The target was the YlxR domain-containing protein from Eubacteriales.

Target sequence: MKKKPQRSCVSCRTVREKKDLLRVVVTPEGDVVYDPSGKMAGRGAYLCPNEECITQELKKAAKLSKGLKKPLTEEEIKALAQSLLGSIKES

Starting nanobody sequence: EVQLVESGGGLVQPGRSLTLSCAASGFTINDFILGWYRQAPGKQRELVAAIIADLTEYADSVKGRFTISRDNAKNSIYLQMNSLRPEDTALYYCAALNLPSKEIYWGQGTQVTVSS

A model of the two together, with the target as the first chain:
Amino acid sequence: MKKKPQRSCVSCRTVREKKDLLRVVVTPEGDVVYDPSGKMAGRGAYLCPNEECITQELKKAAKLSKGLKKPLTEEEIKALAQSLLGSIKES
Amino acid sequence: EVQLVESGGGLVQPGRSLTLSCAASGFTINDFILGWYRQAPGKQRELVAAIIADLTEYADSVKGRFTISRDNAKNSIYLQMNSLRPEDTALYYCAALNLPSKEIYWGQGTQVTVSS
Repeated sequence: MKKKPQRSCVSCRTVREKKDLLRVVVTPEGDVVYDPSGKMAGRGAYLCPNEECITQELKKAAKLSKGLKKPLTEEEIKALAQSLLGSIKES
Repeated sequence: EVQLVESGGGLVQPGRSLTLSCAASGFTINDFILGWYRQAPGKQRELVAAIIADLTEYADSVKGRFTISRDNAKNSIYLQMNSLRPEDTALYYCAALNLPSKEIYWGQGTQVTVSS
């Protein structure tokens, strides 16, 4: 049987299948964006798709910054929020 | 059945205000990315405002004039539109992104017309 890839949420540490988590990536250009494909180049970190985990990281991004190995500015957190919101348009 | 129903659109004069409402049924809005989009005749649908948890984002063209909010107890999303301009004329839609499934639920739209 094939094993399904699993990742842990940086916020709550719960382990889930990768397809059920939100991937956030630092692109080679240095942008911090939501990666709906799971295949974008760059260092990635994973979040549960629930309000609590998302709220925590969009306010301070402490655990997301640790997972990405990159301190996040307010502008980068805002750009990430816009990237998440952009997935509504693109679906 | 999942449903989003917009209301509150209408004809208003420039400079006036209008509040749009969107009532959700069949799901709770708490765990969704929620947004308002608009589509003017001959233009692509564009994001106007969105809310993720406690954070809001706005299109540059509406910043300072429009405010998105939600009321989890009423399972509803709102768009307060102040200082309306003719270029705000459009069909306005609310949308909810179901984060676990990545499905997007759309409303049918409510027309806002800003004209003298």

All structures and effects here were computed, not measured, with each effect obtained by comparing predicted interfaces.

## Candidate 1: I52L and L97V

The starting design was the first template, the running best on which edits were made. It received I52L in CDR2, where isoleucine lay against target I54, L84 and L85, and L97V in CDR3, where leucine met target I88. Predicted affinity rose, and this candidate became the template.

Both new residues kept the same partners. Binder L99 gained contact with target L84, while binder Y37 lost its packing against target I88. A better hydrophobic fit was plausible, but neither edit could be credited alone.

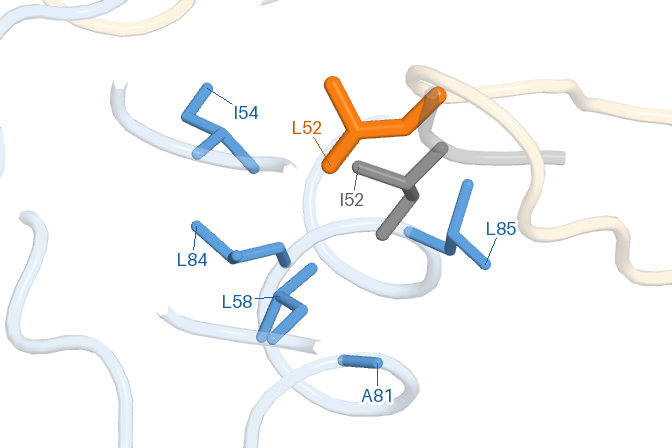
I52L near target I54, L58, A81, L84 and L85, with the old side chain gray, the new one orange and target residues blue. In every panel, a dashed line is a polar contact in that particular model; the text follows the consensus of the predictions, so the two can differ.

## Candidate 2: K102N

K102N replaced a CDR3 lysine that only grazed target P36. Predicted affinity fell sharply, and the template was kept.

The variant could not be placed reliably on the target. The lysine's marginal contact did not explain so large a loss.

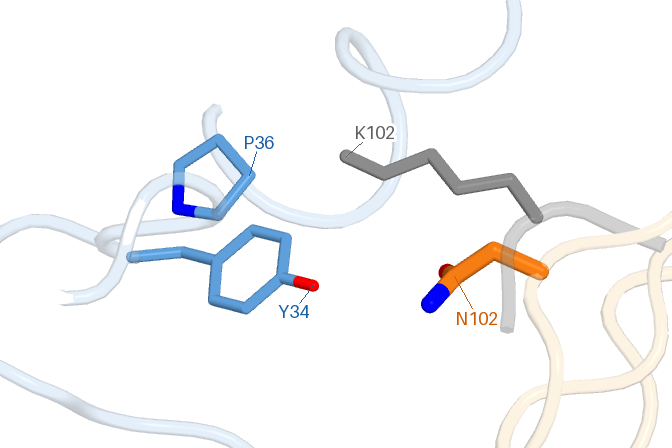
K102N overlaid on the template's pose, near target Y34 and P36.

## Candidate 3: N30S and P100R

N30S changed a CDR1 asparagine at the fringe of target E51, and P100R a CDR3 proline resting on target D20, L22 and P49. The pair was computed to be unfavorable and was dropped.

The serine made closer contact with E51, but the arginine retained only D20, and binder L99 lost target L84. Giving up proline's nonpolar contacts and backbone rigidity may have been costly, although the edits were not separated.

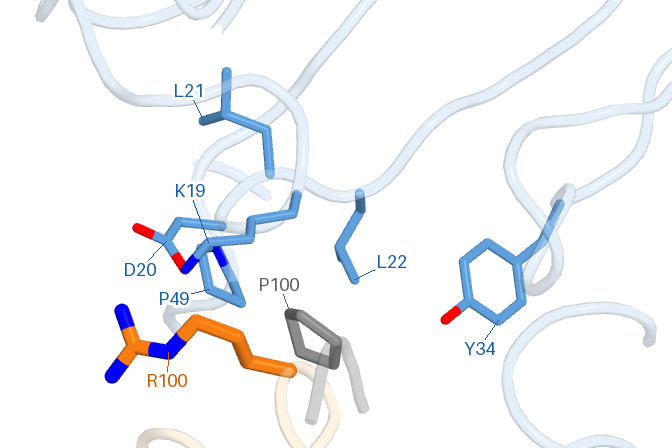
P100R with target K19, D20, L21, L22, Y34 and P49.

## Candidate 4: D31P

In CDR1, D31P removed an aspartate that leaned on target N50. Predicted affinity was essentially unchanged, and the template stayed.

The proline only skimmed target P49, N50 and E51. Binder L52 lost target I54, and binder L99 lost target L22 and L84. Removing a negative charge near E51 may have offset the poorer packing.

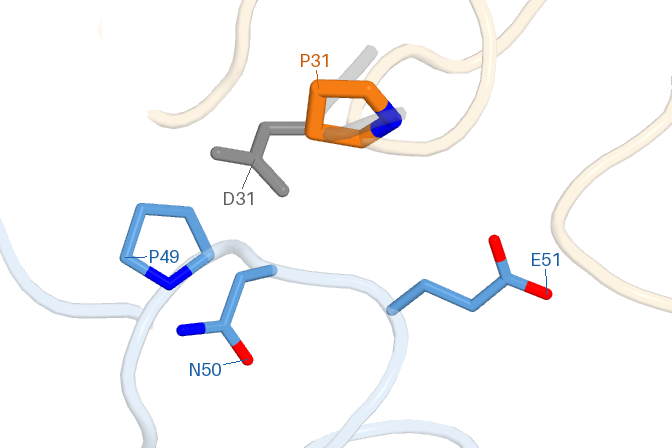
D31P beside target P49, N50 and E51.

## Candidate 5: K102W

K102W put tryptophan in place of the CDR3 lysine at the edge of target P36. Predicted affinity was far lower, so the lysine remained.

Again no dependable pose emerged. With both a small polar residue and a large aromatic one faring badly, the lysine's charge or its influence on the loop may have mattered, but the contacts did not show how.

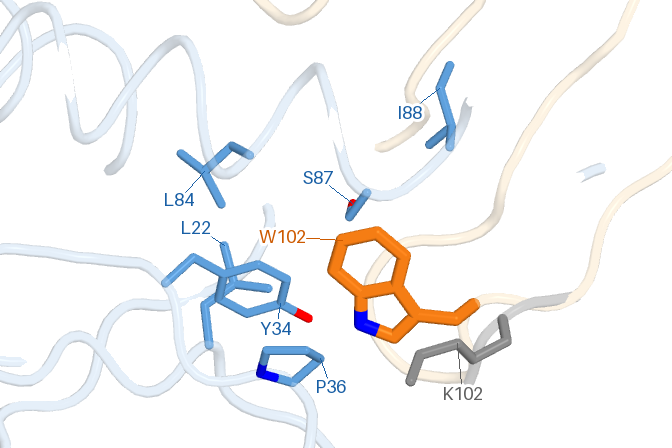
K102W overlaid on the template's pose, with target L22, Y34, P36, L84, S87 and I88.

## Candidate 6: E57V

E57V exchanged a CDR2 glutamate that lay against target L85. The edit was computed to be favorable and entered the template.

The valine contacted target A81, Q82 and L85, and the pose shifted. Binder D31 gained a backbone hydrogen bond to target E51, while binder Y37 and A50 settled against target I88 and L85, respectively. Binder L47 lost target I88 and K89, and binder L52 lost target L84. A compact nonpolar side chain probably suited this largely hydrophobic helix face better than a carboxylate, which is costly to withdraw from water.

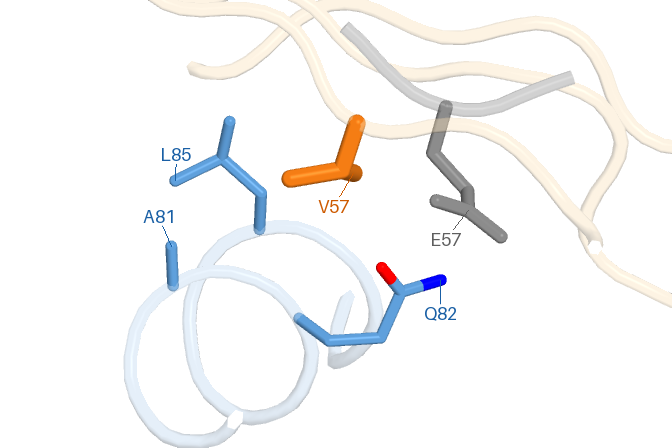
E57V with target A81, Q82 and L85.

## Candidate 7: G35Y and I51M

G35Y in CDR1 and I51M in CDR2 altered residues in faint contact with target I88 and L85, respectively. Predicted affinity fell, and neither edit was retained.

The tyrosine pressed against target L85 and I88 and hydrogen-bonded to the L85 backbone. The methionine stayed peripheral, and binder L55 lost target L85. Fitting a ring where glycine had been may have caused crowding, though the methionine could also have contributed. New contacts alone did not guarantee a gain.

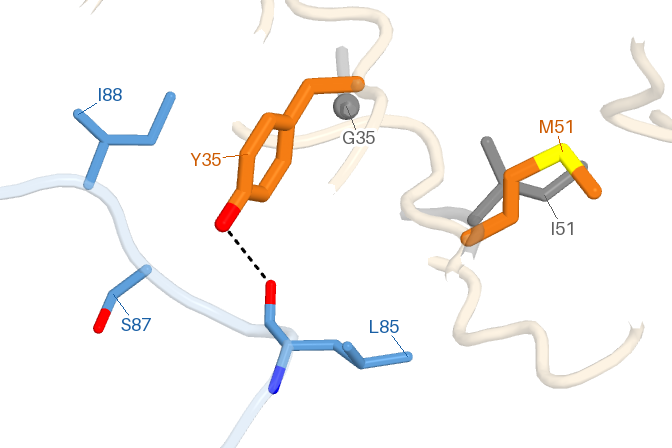
G35Y and I51M near target L85, S87 and I88.

## Candidate 8: A50V and L99I

A50V enlarged a CDR2 alanine touching target L85, and L99I reshaped a CDR3 leucine touching target P49, N50 and I54. Predicted affinity was lower, and the template stood.

The valine kept L85, while the isoleucine kept P49 and I54 but not N50. Binder D31 also lost target N50, and binder V57 lost target L85. Both replacements branch next to the backbone, and either may have disturbed neighboring packing.

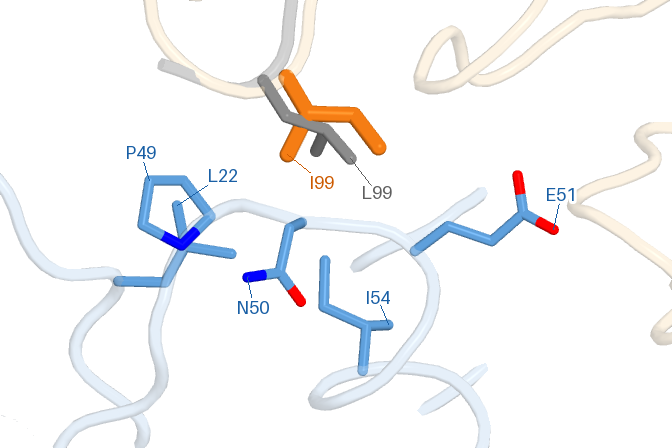
L99I among target L22, P49, N50, E51 and I54.

## Candidate 9: I29F

I29F replaced a CDR1 isoleucine that scarcely reached target E51. Predicted affinity was higher, and the edit was carried forward.

The phenylalanine was just as peripheral, and the salt bridge from binder R70 to target E51 disappeared. The contacts therefore did not explain the gain, which might have come from better support of CDR1 within the nanobody.

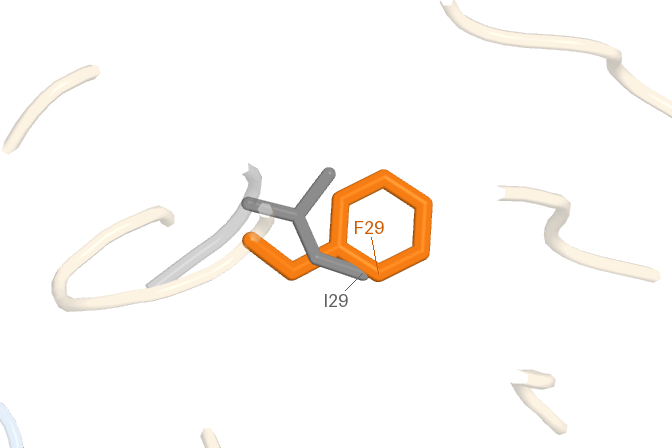
I29F, with no target residue close enough to be drawn.

## Candidate 10: N30V and V97L

N30V changed the CDR1 asparagine that brushed target E51, and V97L restored the starting leucine where valine met target I88. Together they were computed to be favorable, giving a new template.

Binder V30 remained marginal and L97 still met I88, while binder I104 lost target E90. The longer leucine may have fitted I88 more snugly, but the contacts did not reveal which edit helped.

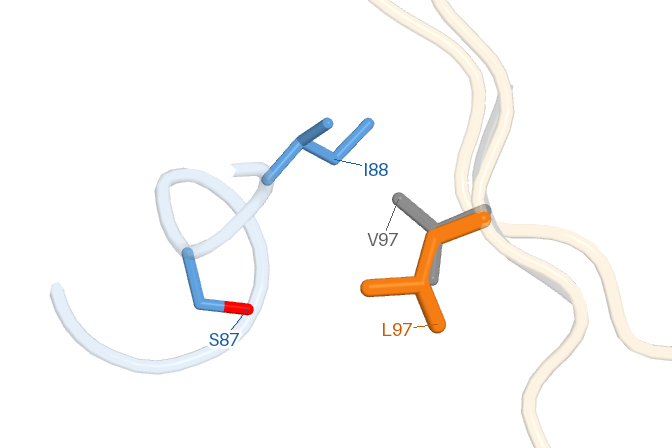
V97L beside target S87 and I88.

## Candidate 11: L55T and P100I

L55T shortened a CDR2 leucine lying across target T55, L58 and K59. P100I replaced the CDR3 proline, which in this template only grazed target P49. Predicted affinity fell steeply, and both edits were discarded.

The isoleucine made fuller contact with P49, but the threonine scarcely reached target L58 and A81. Lost hydrophobic coverage in CDR2, a less constrained CDR3, or both could have been responsible.

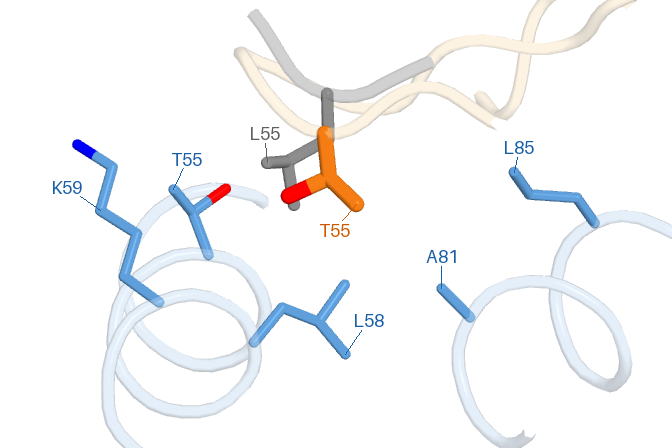
L55T with target T55, L58, K59, A81 and L85.

## Candidate 12: L55F and V57D

L55F changed the same leucine against target T55, L58 and K59, and V57D the valine against target A81, Q82 and L85. The combination was computed to be strongly unfavorable and was set aside.

The phenylalanine met target L58 and A81, while the aspartate kept only slight contact with Q82 and L85. Hydrogen bonds from binder D31 to target E51 and from binder Y37 to target G86 vanished, as did binder L47's contact with G86. A penalty for an acid at position 57 would agree with candidate 6, although the bulky ring may have shared the blame.

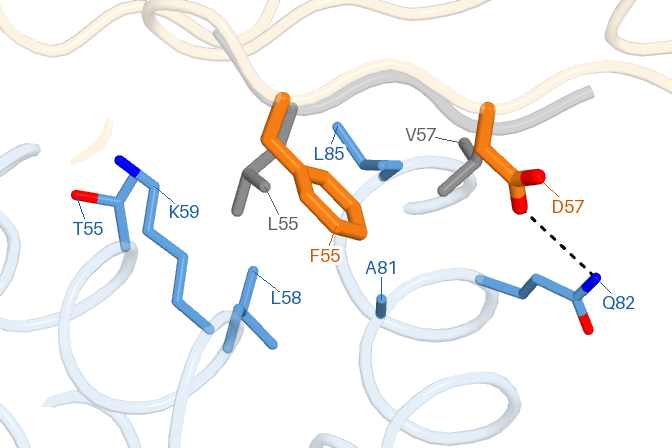
L55F and V57D with target T55, L58, K59, A81, Q82 and L85.

## Candidate 13: P100L

P100L was a lone edit of the CDR3 proline at the margin of target P49. Predicted affinity was lower, so proline stayed.

The leucine reached both target D20 and P49, yet this brought no net benefit. Every candidate that replaced this proline had fared worse, suggesting that its value lay in shaping the loop.

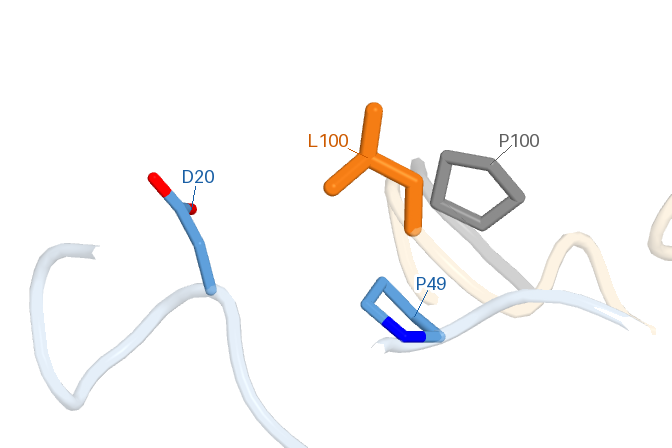
P100L near target D20 and P49.

## Candidate 14: A50L

A50L lengthened the CDR2 alanine that sat against target L85. Predicted affinity fell by a wide margin, and the template was retained.

The leucine touched target A81, Q82 and L85. Binder L47 gained target Q82, and binder V57 and Y58 engaged target K78. However, binder Y37 lost its hydrogen bonds to the target backbone at G86 and I88, and L47 lost G86. The added bulk probably displaced the framework from the end of this helix, consistent with the loss in the candidate containing A50V.

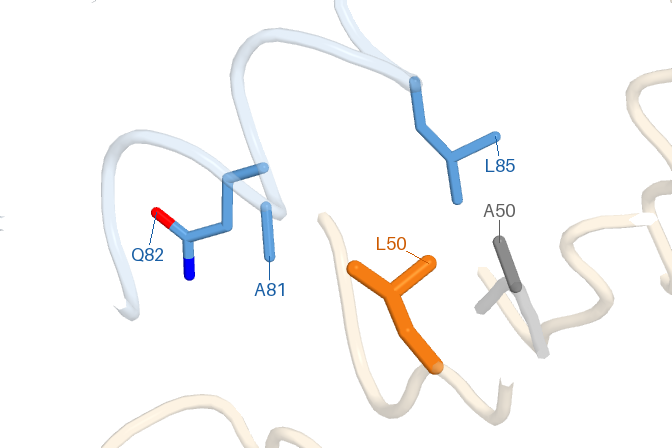
A50L with target A81, Q82 and L85.

## Candidate 15: Y58F

Y58F removed the hydroxyl from a CDR2 tyrosine whose backbone hydrogen-bonded to target Q82. The edit was computed to be about neutral and was not adopted.

Phenylalanine made the same bond. Because that interaction used the main chain, the hydroxyl probably contributed little.

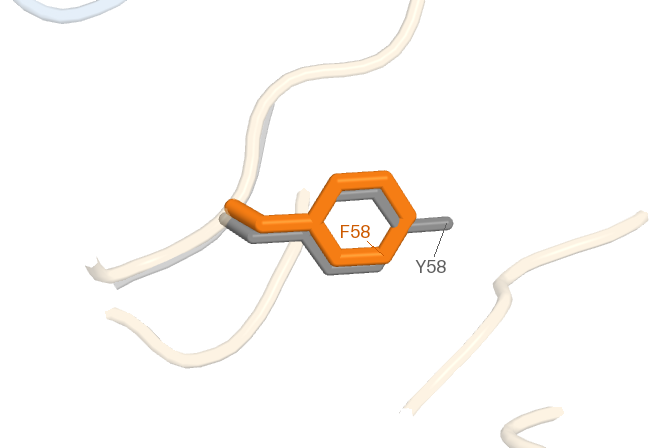
Y58F, with no target residue near enough to be shown.

## Candidate 16: I104T

I104T put a smaller, polar residue in place of a CDR3 isoleucine contacting target I88 and K89. Predicted affinity rose, and the edit joined the template.

The threonine kept I88 and formed a hydrogen bond to the K89 backbone. Binder W106 gained both packing against K89 and a hydrogen bond to its backbone, and binder R45 met target E90. Threonine may have let this target loop draw closer while giving its backbone a polar partner.

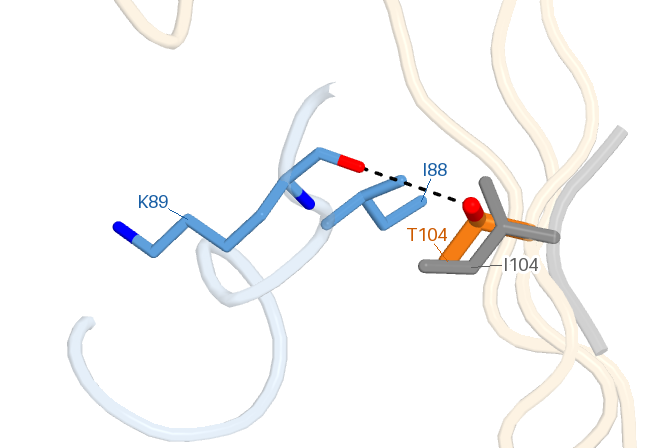
I104T beside target I88 and K89.

## Candidate 17: L99W

L99W enlarged the CDR3 leucine resting on target P49, N50 and I54. Predicted affinity was much lower, and the leucine was kept.

The tryptophan spread over target L22, P49, I54 and L84, but binder W106 lost its packing and hydrogen bond with target K89. The large ring probably gained local contact at the expense of the fit elsewhere.

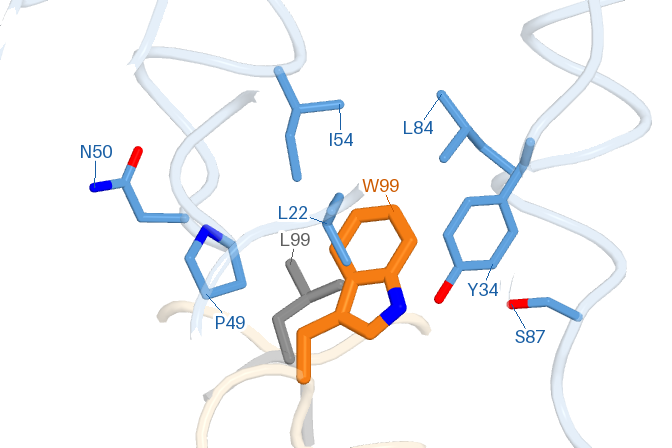
L99W among target L22, Y34, P49, N50, I54, L84 and S87.

## What the predictions favored

Candidate 16 was the best overall, with far higher predicted affinity than the start and a confidently modelled interface. It carried I29F, N30V, I52L, E57V and I104T, with position 97 back at leucine.

Final sequence: EVQLVESGGGLVQPGRSLTLSCAASGFTFVDFILGWYRQAPGKQRELVAAILADLTVYADSVKGRFTISRDNAKNSIYLQMNSLRPEDTALYYCAALNLPSKETYWGQGTQVTVSS

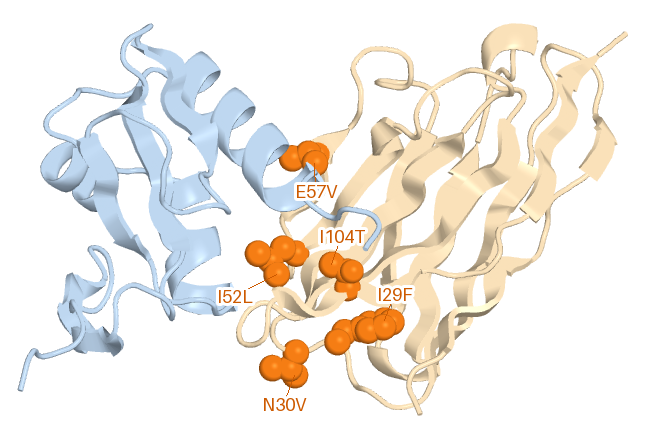
The final complex, with the target pale blue, the binder pale orange and side chains that differ from the start as orange spheres.

The predictions favored closely fitted aliphatic side chains over the target's hydrophobic surface. Binder I33, A50, L52, L55 and V57 surrounded target L85, binder I33, A95 and L97 met target I88, and binder L99 covered target P49, N50 and I54. The preferred residues were a small alanine at 50, valine rather than an acid at 57, and leucine at 55 and 99, although position 55 was only tested in paired edits.

Around this core, the predictions favored polar partners for the target backbone from G86 to K89, supplied by binder Y37, T104 and W106. Binder R45, D54 and R70 added modelled salt bridges to target E90, K59 and E51, respectively. Binder F29, P100 and K102 were also preferred despite little direct contact.

The predictions argued against extra bulk at binder positions 50 and 99, negative charge at 57, replacing P100 or K102, and the pairing of G35Y with I51M. They favored keeping the fit across the whole interface over adding contacts at any one site.